# Design review: a minibinder for an anti-sigma factor antagonist

The target is an anti-sigma factor antagonist from Alphaproteobacteria, or possibly one domain of it.

Target sequence: MQIGESNHGTILIVTVAGRLDSTTSPEFEKHILGRIEAGQTDILVDFAALDFISSAGLRVMLMAAKRVKAAKGRMALCGLNDNIAKVFEISGFLSIFTVYPDQQAALAATA

Its site is formed by two largely helical stretches. The binder has 80 residues and begins without a reliable pose on the target.

Starting design: SDEEEMIILKLMVKLFKAFLGGDPEEFKRVMRYFLKRIRRPASRKPSYYYRFYYQLVKDILEEYEEEEEEEEAEEKEKNQ

Structure prediction before any mutation:
């Protein structure tokens, strides 16, 4: 699992590659929650290189969303492939997250 | 079954929205209802998705209760 970062204005773009499962999610959790606590509360998570997500990964996404909302920030997702999108659909996460096709669409909507 | 999965999905969405809304009493109320509902599933062998959702909700509940205890302790210290 690889985590990347970049900024677009005030938006922190976090890229995740590989798998978010019970063994890899603690690293991702520490990373993203740490950035939110440091004040980076406009976040776009790009899952274009993500191949798998488990309940552990979904928990981290929900905790991050709660922290961002408490900080009055914004969180959006992009780049869900068909398999990941199906996991989000059956877990109910598509009803609670703002999802865009890719970074370009997400950044255009938030400009 | 399809009916069980639909009921669980509706409850999960309701639980997540209450969790994100930040109302601790609403979250606790919905969570108690959710746990009663899924503790005794209608089928003899719950689906893979049932166990997946149950573990997710249980983990969120445990983390939520830990945060609530910490916030209450901090508030008492500030008020002293």
């Amino acid at each position: 699992m690889q985590i990347g970062e970049s900024n677009h204005g005030t938006i922190l773009i976090v890229t995740v590659a590989g798998r978010l499962d019970s063994t890899t999610s603690p690293e991702f959790e520490k990373h993203i929650l740490g950035r939110i606590e440091a004040g980076q509360t406009d976040i776009l998570v790009d899952f274009a290189a993500l191949d798998f997500i488990s309940s552990a990964g979904l928990r981290v996404m929900l905790m991050a969303a709660k922290r961002v909302k408490a900080a009055k920030g914004r969180m959006a997702l992009c780049g869900l492939n068909d398999n990941i999108a199906k996991v989000f659909e059956i877990s109910g996460f598509l009803s609670i997250f703002t999802v865009y096709p890719d970074q370009q669409a997400a950044l255009a909507a938030t400009a | 079954s399809d009916e069980e999965e639909m009921i669980i999905l509706k409850l999960m969405v309701k639980l997540f929205k209450a969790f994100l809304g930040g109302d601790p009493e609403e979250f606790k109320r919905v969570m108690r209802y959710f746990l009663k509902r899924i503790r005794r599933p209608a089928s003899r062998k719950p689906s893979y998705y049932y166990r997946f959702y149950y573990q997710l909700v249980k983990d969120i509940l445990e983390e939520y209760e830990e945060e609530e205890e910490e916030e209450e302790a901090e508030e008492k210290e500030k008020n002293q």

All structures and binding outcomes here are computed, not measured. Each mutant is built from, and compared with, the current lead, meaning the best design so far. Replacements are always in the binder.

## Binder helices 1 and 3

The mutant with Val13 to Ser and Phe19 to Thr is predicted to be a poorer binder than the starting design. Both replacements trade helix 1 hydrophobes for small hydroxyl side chains, but neither design docks reliably, so contacts cannot explain the result.

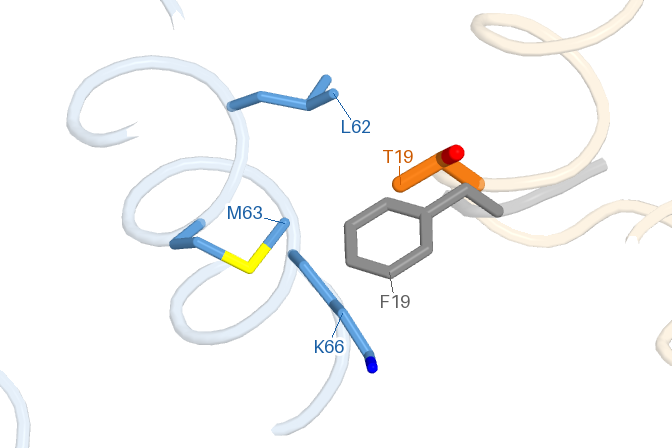
Phe19 to Thr by target Leu62, Met63 and Lys66, with the old side chain gray, the new one orange and target residues blue. In every panel, a dashed line is a polar contact in that particular model; only those that persist from model to model count as bonds in the text.

With Tyr49 to Phe and Ile60 to Arg, the binder is expected to bind less tightly. Helix 3 loses a hydroxyl and gains a charge, again without a dependable pose to interpret.

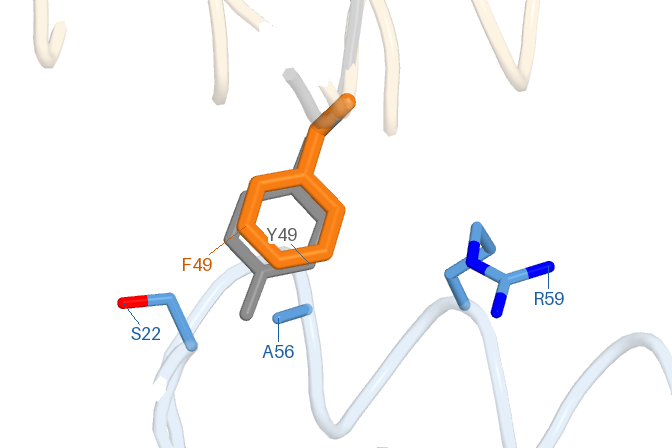
Tyr49 to Phe, with the old binder laid onto the new pose, by target Ser22, Ala56 and Arg59.

Val13 to Ala with Phe19 to Leu weakens predicted affinity. Both side chains shrink while staying nonpolar, and the pose remains uncertain.

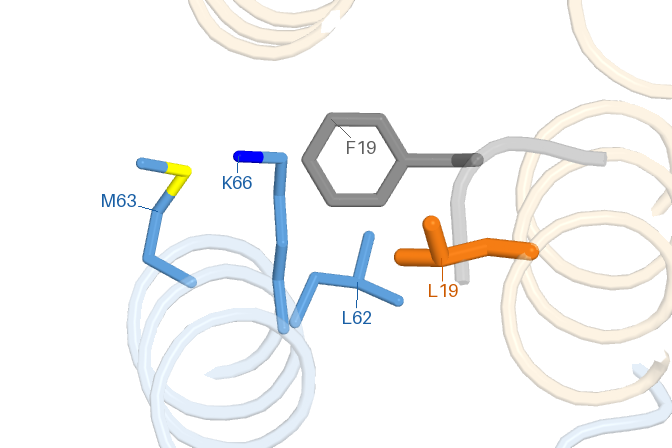
Phe19 to Leu by target Leu62, Met63 and Lys66.

The mutant with Asp59 to His and Glu63 to Ala is modelled as an improved binder and becomes the current lead. A credible pose appears: His59 lies against target Ser55, Ala56 and Arg59, with a backbone hydrogen bond to that arginine, while Ala63 rests on target Met63. Shedding two carboxylates may let helix 3 settle closer, though their effects cannot be separated.

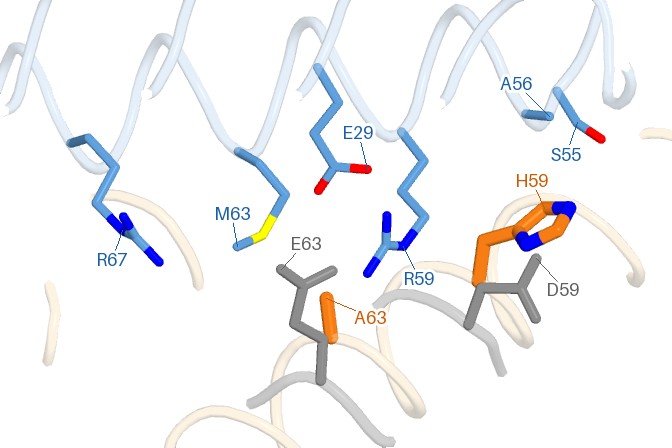
Glu63 to Ala and Asp59 to His by target Ser55, Ala56, Arg59 and Met63.

## The flanks of the interface

With Leu9 to Phe and Lys17 to Met, the binder is expected to bind far less tightly. In the lead, Leu9 grazes target Glu89 through Gly92, and Lys17 leans on target Ile96, presumably through its hydrocarbon stem. The mutant has no reliable pose.

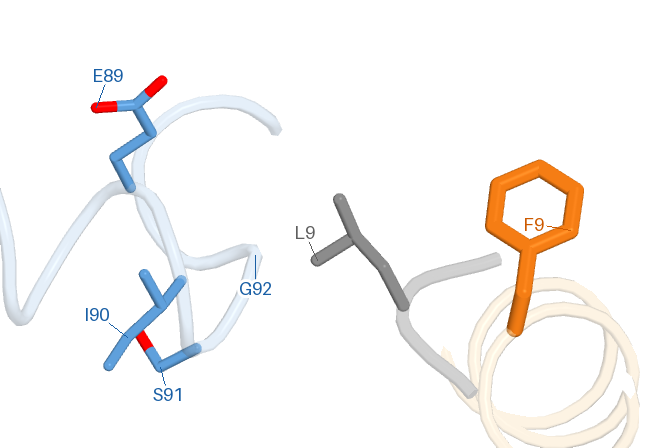
Leu9 to Phe by target Glu89, Ile90, Ser91 and Gly92.

Phe19 to Glu with His59 to Glu sharply weakens predicted affinity, and the pose dissolves. Phe19 covers target Leu62, Met63 and Lys66 in the lead, while His59 holds the Ser55 end. Although basic target residues are nearby, flexible carboxylates probably substitute poorly for packed rings.

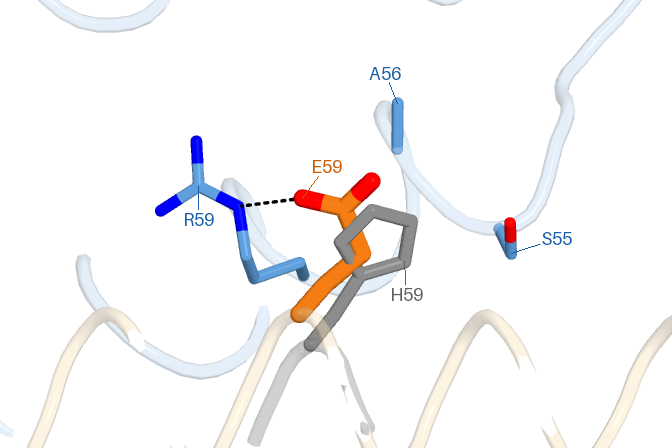
His59 to Glu by target Ser55, Ala56 and Arg59.

The Glu70 to Gly mutant is predicted to match the current lead, which stays in place. The glutamate only brushes target Arg67 and glycine makes no lasting contact, suggesting that this position contributes little.

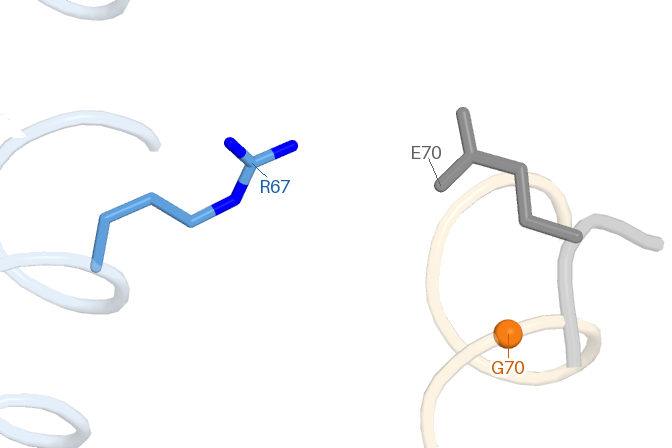
Glu70 to Gly by target Arg67.

With Leu9 to Phe alone, the binder is expected to bind about as tightly, and Leu9 stays. The ring sits more fully on target Ile90 and Gly92, and binder Ile60 reaches target Arg59, but binder Phe16 leaves target Gly92 and binder Glu67 stops packing on target Lys66. The earlier collapse therefore points to Lys17 to Met, alone or in combination.

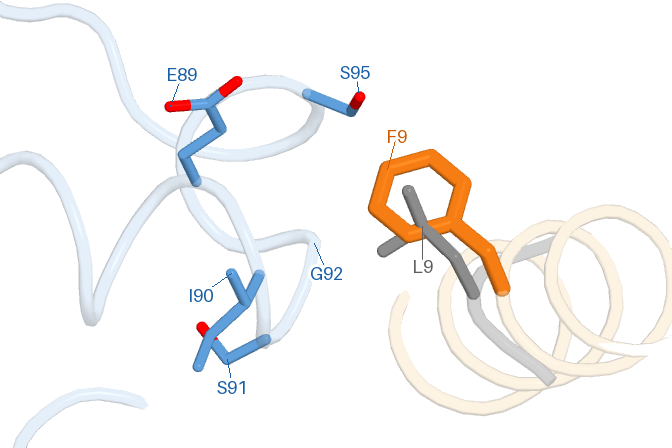
Leu9 to Phe by target Ile90, Gly92 and Ser95.

Leu9 to His with Phe19 to Gln lowers predicted affinity. His9 remains peripheral, while Gln19 gives up target Leu62 and Met63 and only skims Lys66. Binder Glu5 gains a salt bridge to target Lys86, but binder Val13 and Lys17 lose their packing. Uncovering the hydrophobic patch is a plausible cost.

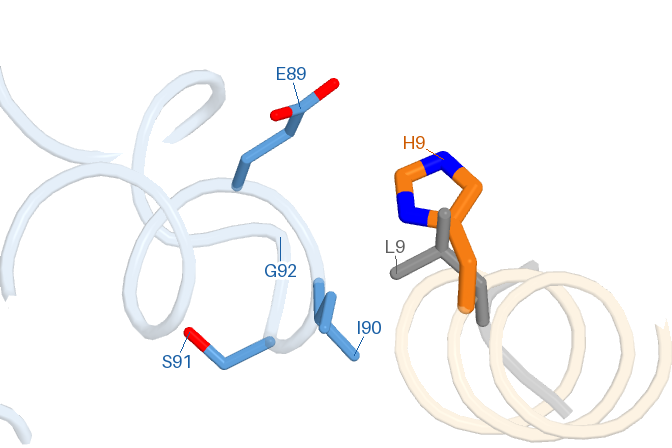
Leu9 to His by target Glu89, Ile90 and Gly92.

## Around target Ile90 and Leu62

The Tyr53 to Lys mutant is modelled as a stronger binder and becomes the current lead. Tyrosine packs on target Ile90 and hydrogen bonds to its backbone, whereas lysine hardly reaches it. Binder Met12 and Leu56 now meet target Ser91, and Ile60 meets target Arg59, although some contacts of binder Phe16, Phe52 and His59 lapse. Removing the ring may let the helices seat better.

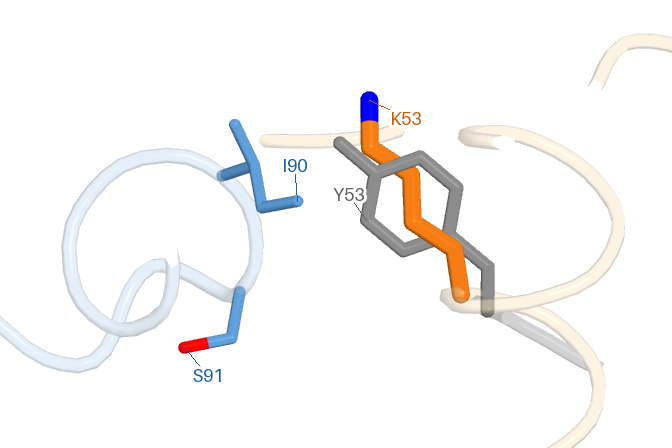
Tyr53 to Lys by target Ile90 and Ser91.

With Val13 to Ile and Phe19 to Tyr, the binder is expected to bind more tightly, and both are carried forward. Ile13 keeps valine's partners, target Gly92 and Ser95. Tyr19 retains target Leu62 and Lys66 but leaves Met63, which binder Ala63 contacts; binder Lys53 also settles on target Ile90. Slightly larger side chains may fit better, though neither replacement is isolated.

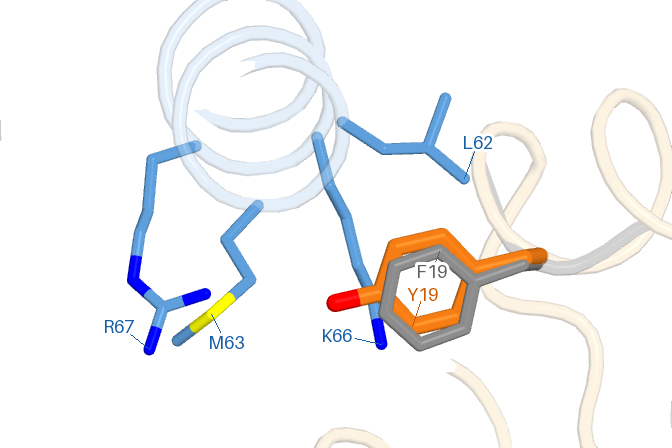
Phe19 to Tyr by target Leu62, Met63, Lys66 and Arg67.

Leu56 to Phe with Ile60 to Asn greatly weakens predicted affinity and leaves no trustworthy pose. In the lead, Leu56 fits against target Ser55, Leu58 and Ser91, and Ile60 against Arg59 and Leu62. The ring may crowd this space, the amide may suit it poorly, or both.

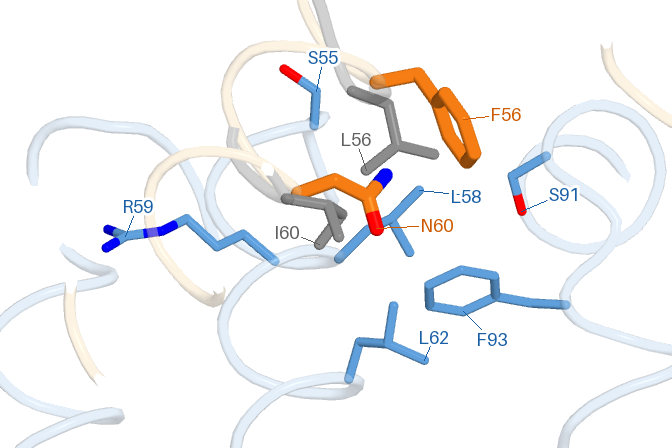
Leu56 to Phe and Ile60 to Asn, laid onto the earlier design's pose, by target Leu58, Arg59, Leu62 and Ser91.

## The basic rim and the central packing

The mutant with Gly21 to Asn and Glu67 to Asp is predicted to be an improved binder and becomes the current lead. Position 21 only grazes target Lys69 either way. Asp67 keeps the salt bridge to target Lys66 and adds one to Arg67, a plausible source of the gain. Binder Tyr19 picks up target Met63 and Phe52 regains Ser91, while binder Tyr49 and Lys53 stop packing on target Ile90.

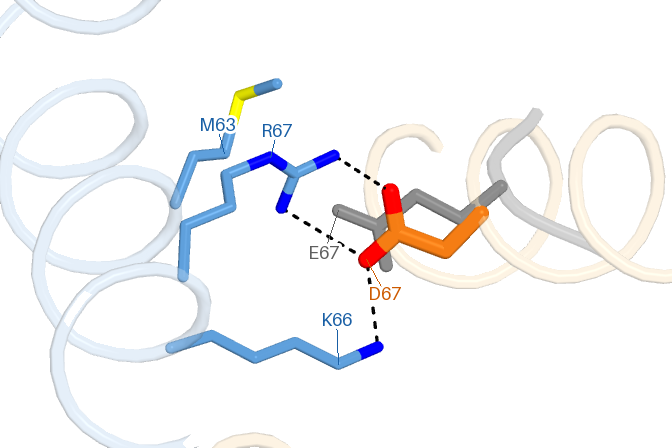
Glu67 to Asp by target Met63, Lys66 and Arg67.

With Phe16 to Gln and Glu62 to Gly, the binder is expected to bind less tightly. Gln16 keeps the ring's partners, target Leu62, Phe93 and Ile96, and adds a hydrogen bond to the Ser91 backbone. Position 62 goes from no stable contact to brushing target Arg59, and binder His59 loses its hydrogen bonds. An amide among hydrophobes and a glycine within a helix could each be costly.

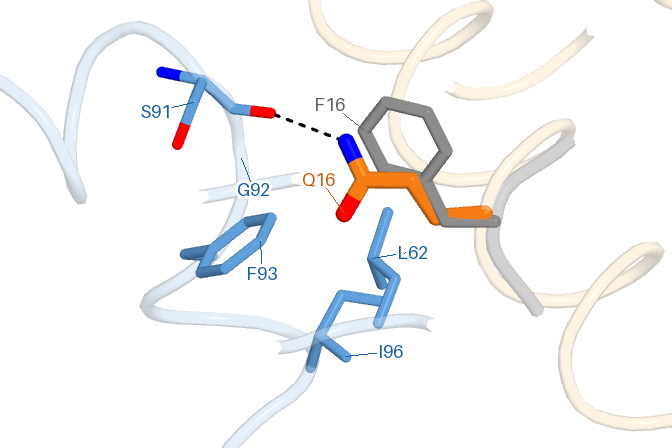
Phe16 to Gln by target Leu62, Ser91, Phe93 and Ile96.

Tyr49 to Ile with Gln55 to Asp leaves predicted affinity about as it is, and neither is kept. Position 49 has no lasting contact in either form, and position 55 merely skims target Ser55. Binder His59 loses its backbone hydrogen bond, apparently at little cost.

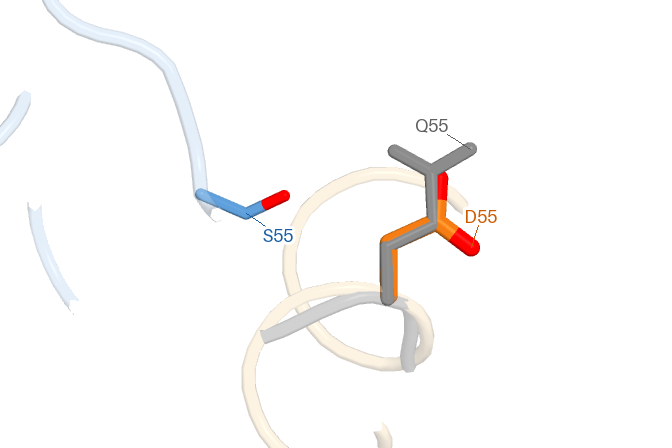
Gln55 to Asp by target Ser55.

The mutant with Met12 to Leu and Lys17 to Arg is modelled as a weaker binder. Packing on target Ser91 and Ile96, respectively, fades to glancing contact, and binder Phe52 and Leu56 also leave Ser91. The unbranched originals may fit these surfaces better.

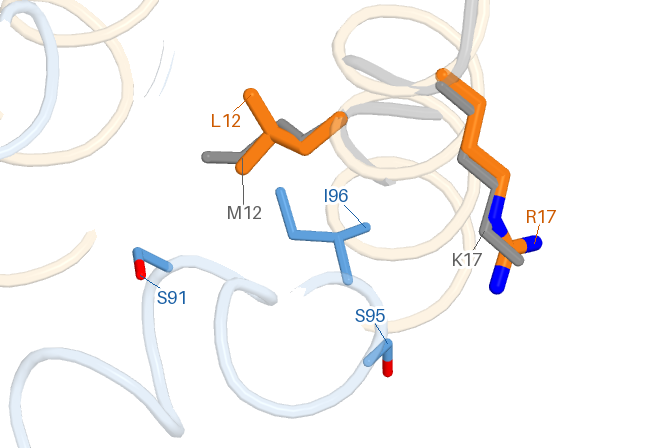
Lys17 to Arg and Met12 to Leu by target Ser91, Ser95 and Ile96.

With Tyr19 to Pro and Phe52 to Asp, the binder is expected to bind much less tightly, and no reliable pose remains. The lead's Phe52 spans target Ser55, Leu58, Val87, Ile90 and Ser91, a largely nonpolar setting for a carboxylate. Proline removes the cover over target Leu62, Met63 and Lys66 and may distort helix 1.

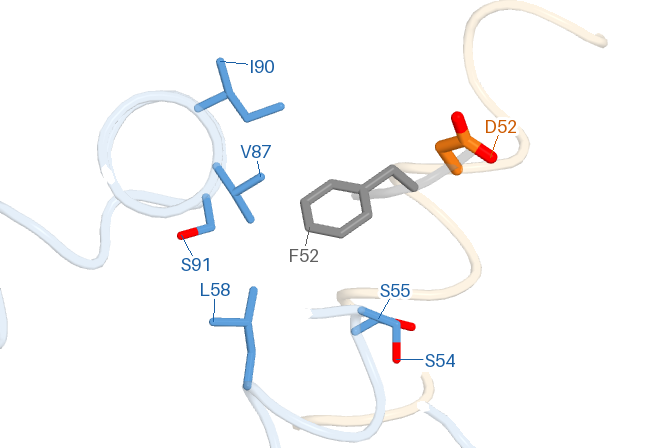
Phe52 to Asp, laid onto the earlier design's pose, by target Leu58, Val87, Ile90 and Ser91.

Phe16 to Leu with Leu20 to Phe reduces predicted affinity. Position 16 trades target Ile96 for Gly92, and position 20 trades target Leu62 for Lys69. Binder Met12 and Lys17 lose their packing too, suggesting that moving the ring one turn along shifts helix 1 unfavorably.

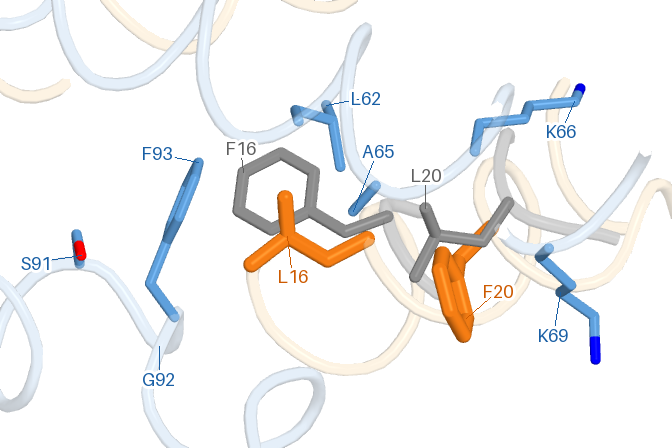
Phe16 to Leu and Leu20 to Phe by target Leu62, Ala65, Lys66, Lys69 and Phe93.

The mutant with Tyr19 to Val and Asn21 to Trp is predicted to be a severely compromised binder. Valine keeps target Leu62 but lets go of Met63 and Lys66, and binder Glu66 loses its salt bridge to target Arg59. Trp21 turns a light touch on target Lys69 into packing, which apparently cannot compensate.

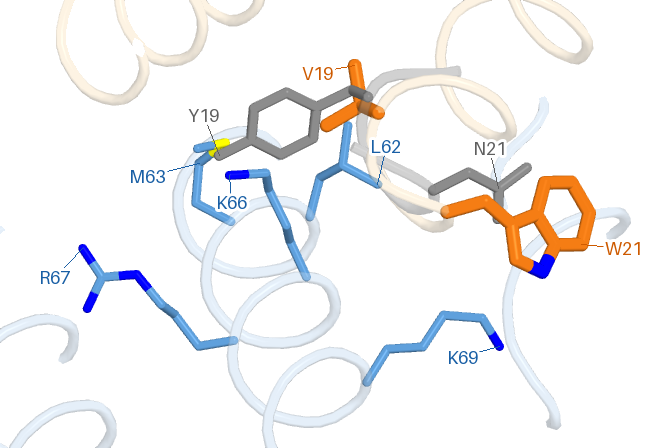
Tyr19 to Val and Asn21 to Trp by target Leu62, Met63, Lys66 and Lys69.

## What this target wants

The best design carries Val13 to Ile, Phe19 to Tyr, Gly21 to Asn, Tyr53 to Lys, Asp59 to His, Glu63 to Ala and Glu67 to Asp. It is predicted to bind far better than the start, with a confidently modelled interface.

Final design: SDEEEMIILKLMIKLFKAYLNGDPEEFKRVMRYFLKRIRRPASRKPSYYYRFKYQLVKHILEAYEEDEEEEEAEEKEKNQ

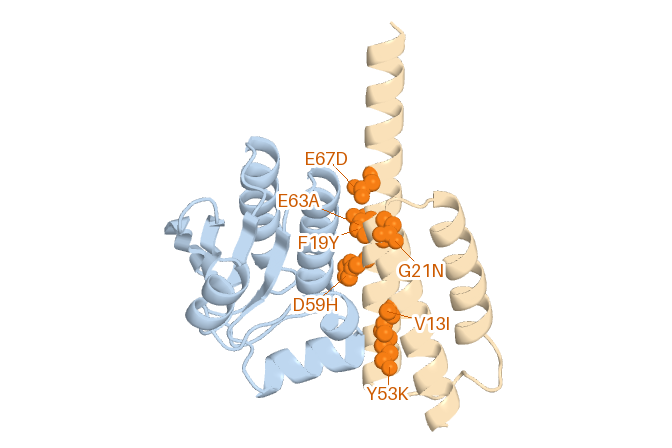
The final complex, with the target pale blue, the binder pale orange and side chains that differ from the start as orange spheres.

The predictions favor a hydrophobic center, though most evidence comes from paired replacements. On binder helix 1, that means aromatic Phe16 against target Leu62, Phe93 and Ile96, a ring at 19 across target Leu62, Met63 and Lys66, and aliphatic Ile13 and Leu20 beside them. Long, unbranched Met12 and Lys17 suit target Ser91 and Ile96.

On helix 3, they favor Phe52 against target Leu58, Val87 and Ile90, followed by aliphatic Leu56 and Ile60. Binder His59 supplies packing and hydrogen bonds around target Ser55 and Arg59, small Ala63 accommodates target Met63, and lysine is preferred to tyrosine at 53. Acids belong at the rim, with binder Glu66 facing target Arg59 and Asp67 facing target Lys66 and Arg67.

Binder positions 9, 49, 55 and 70 appear to offer some freedom. The predictions argue against losing the rings at 16, 19 and 52, placing acids at 59 and 63, or giving up central packing for extra contacts at the edge.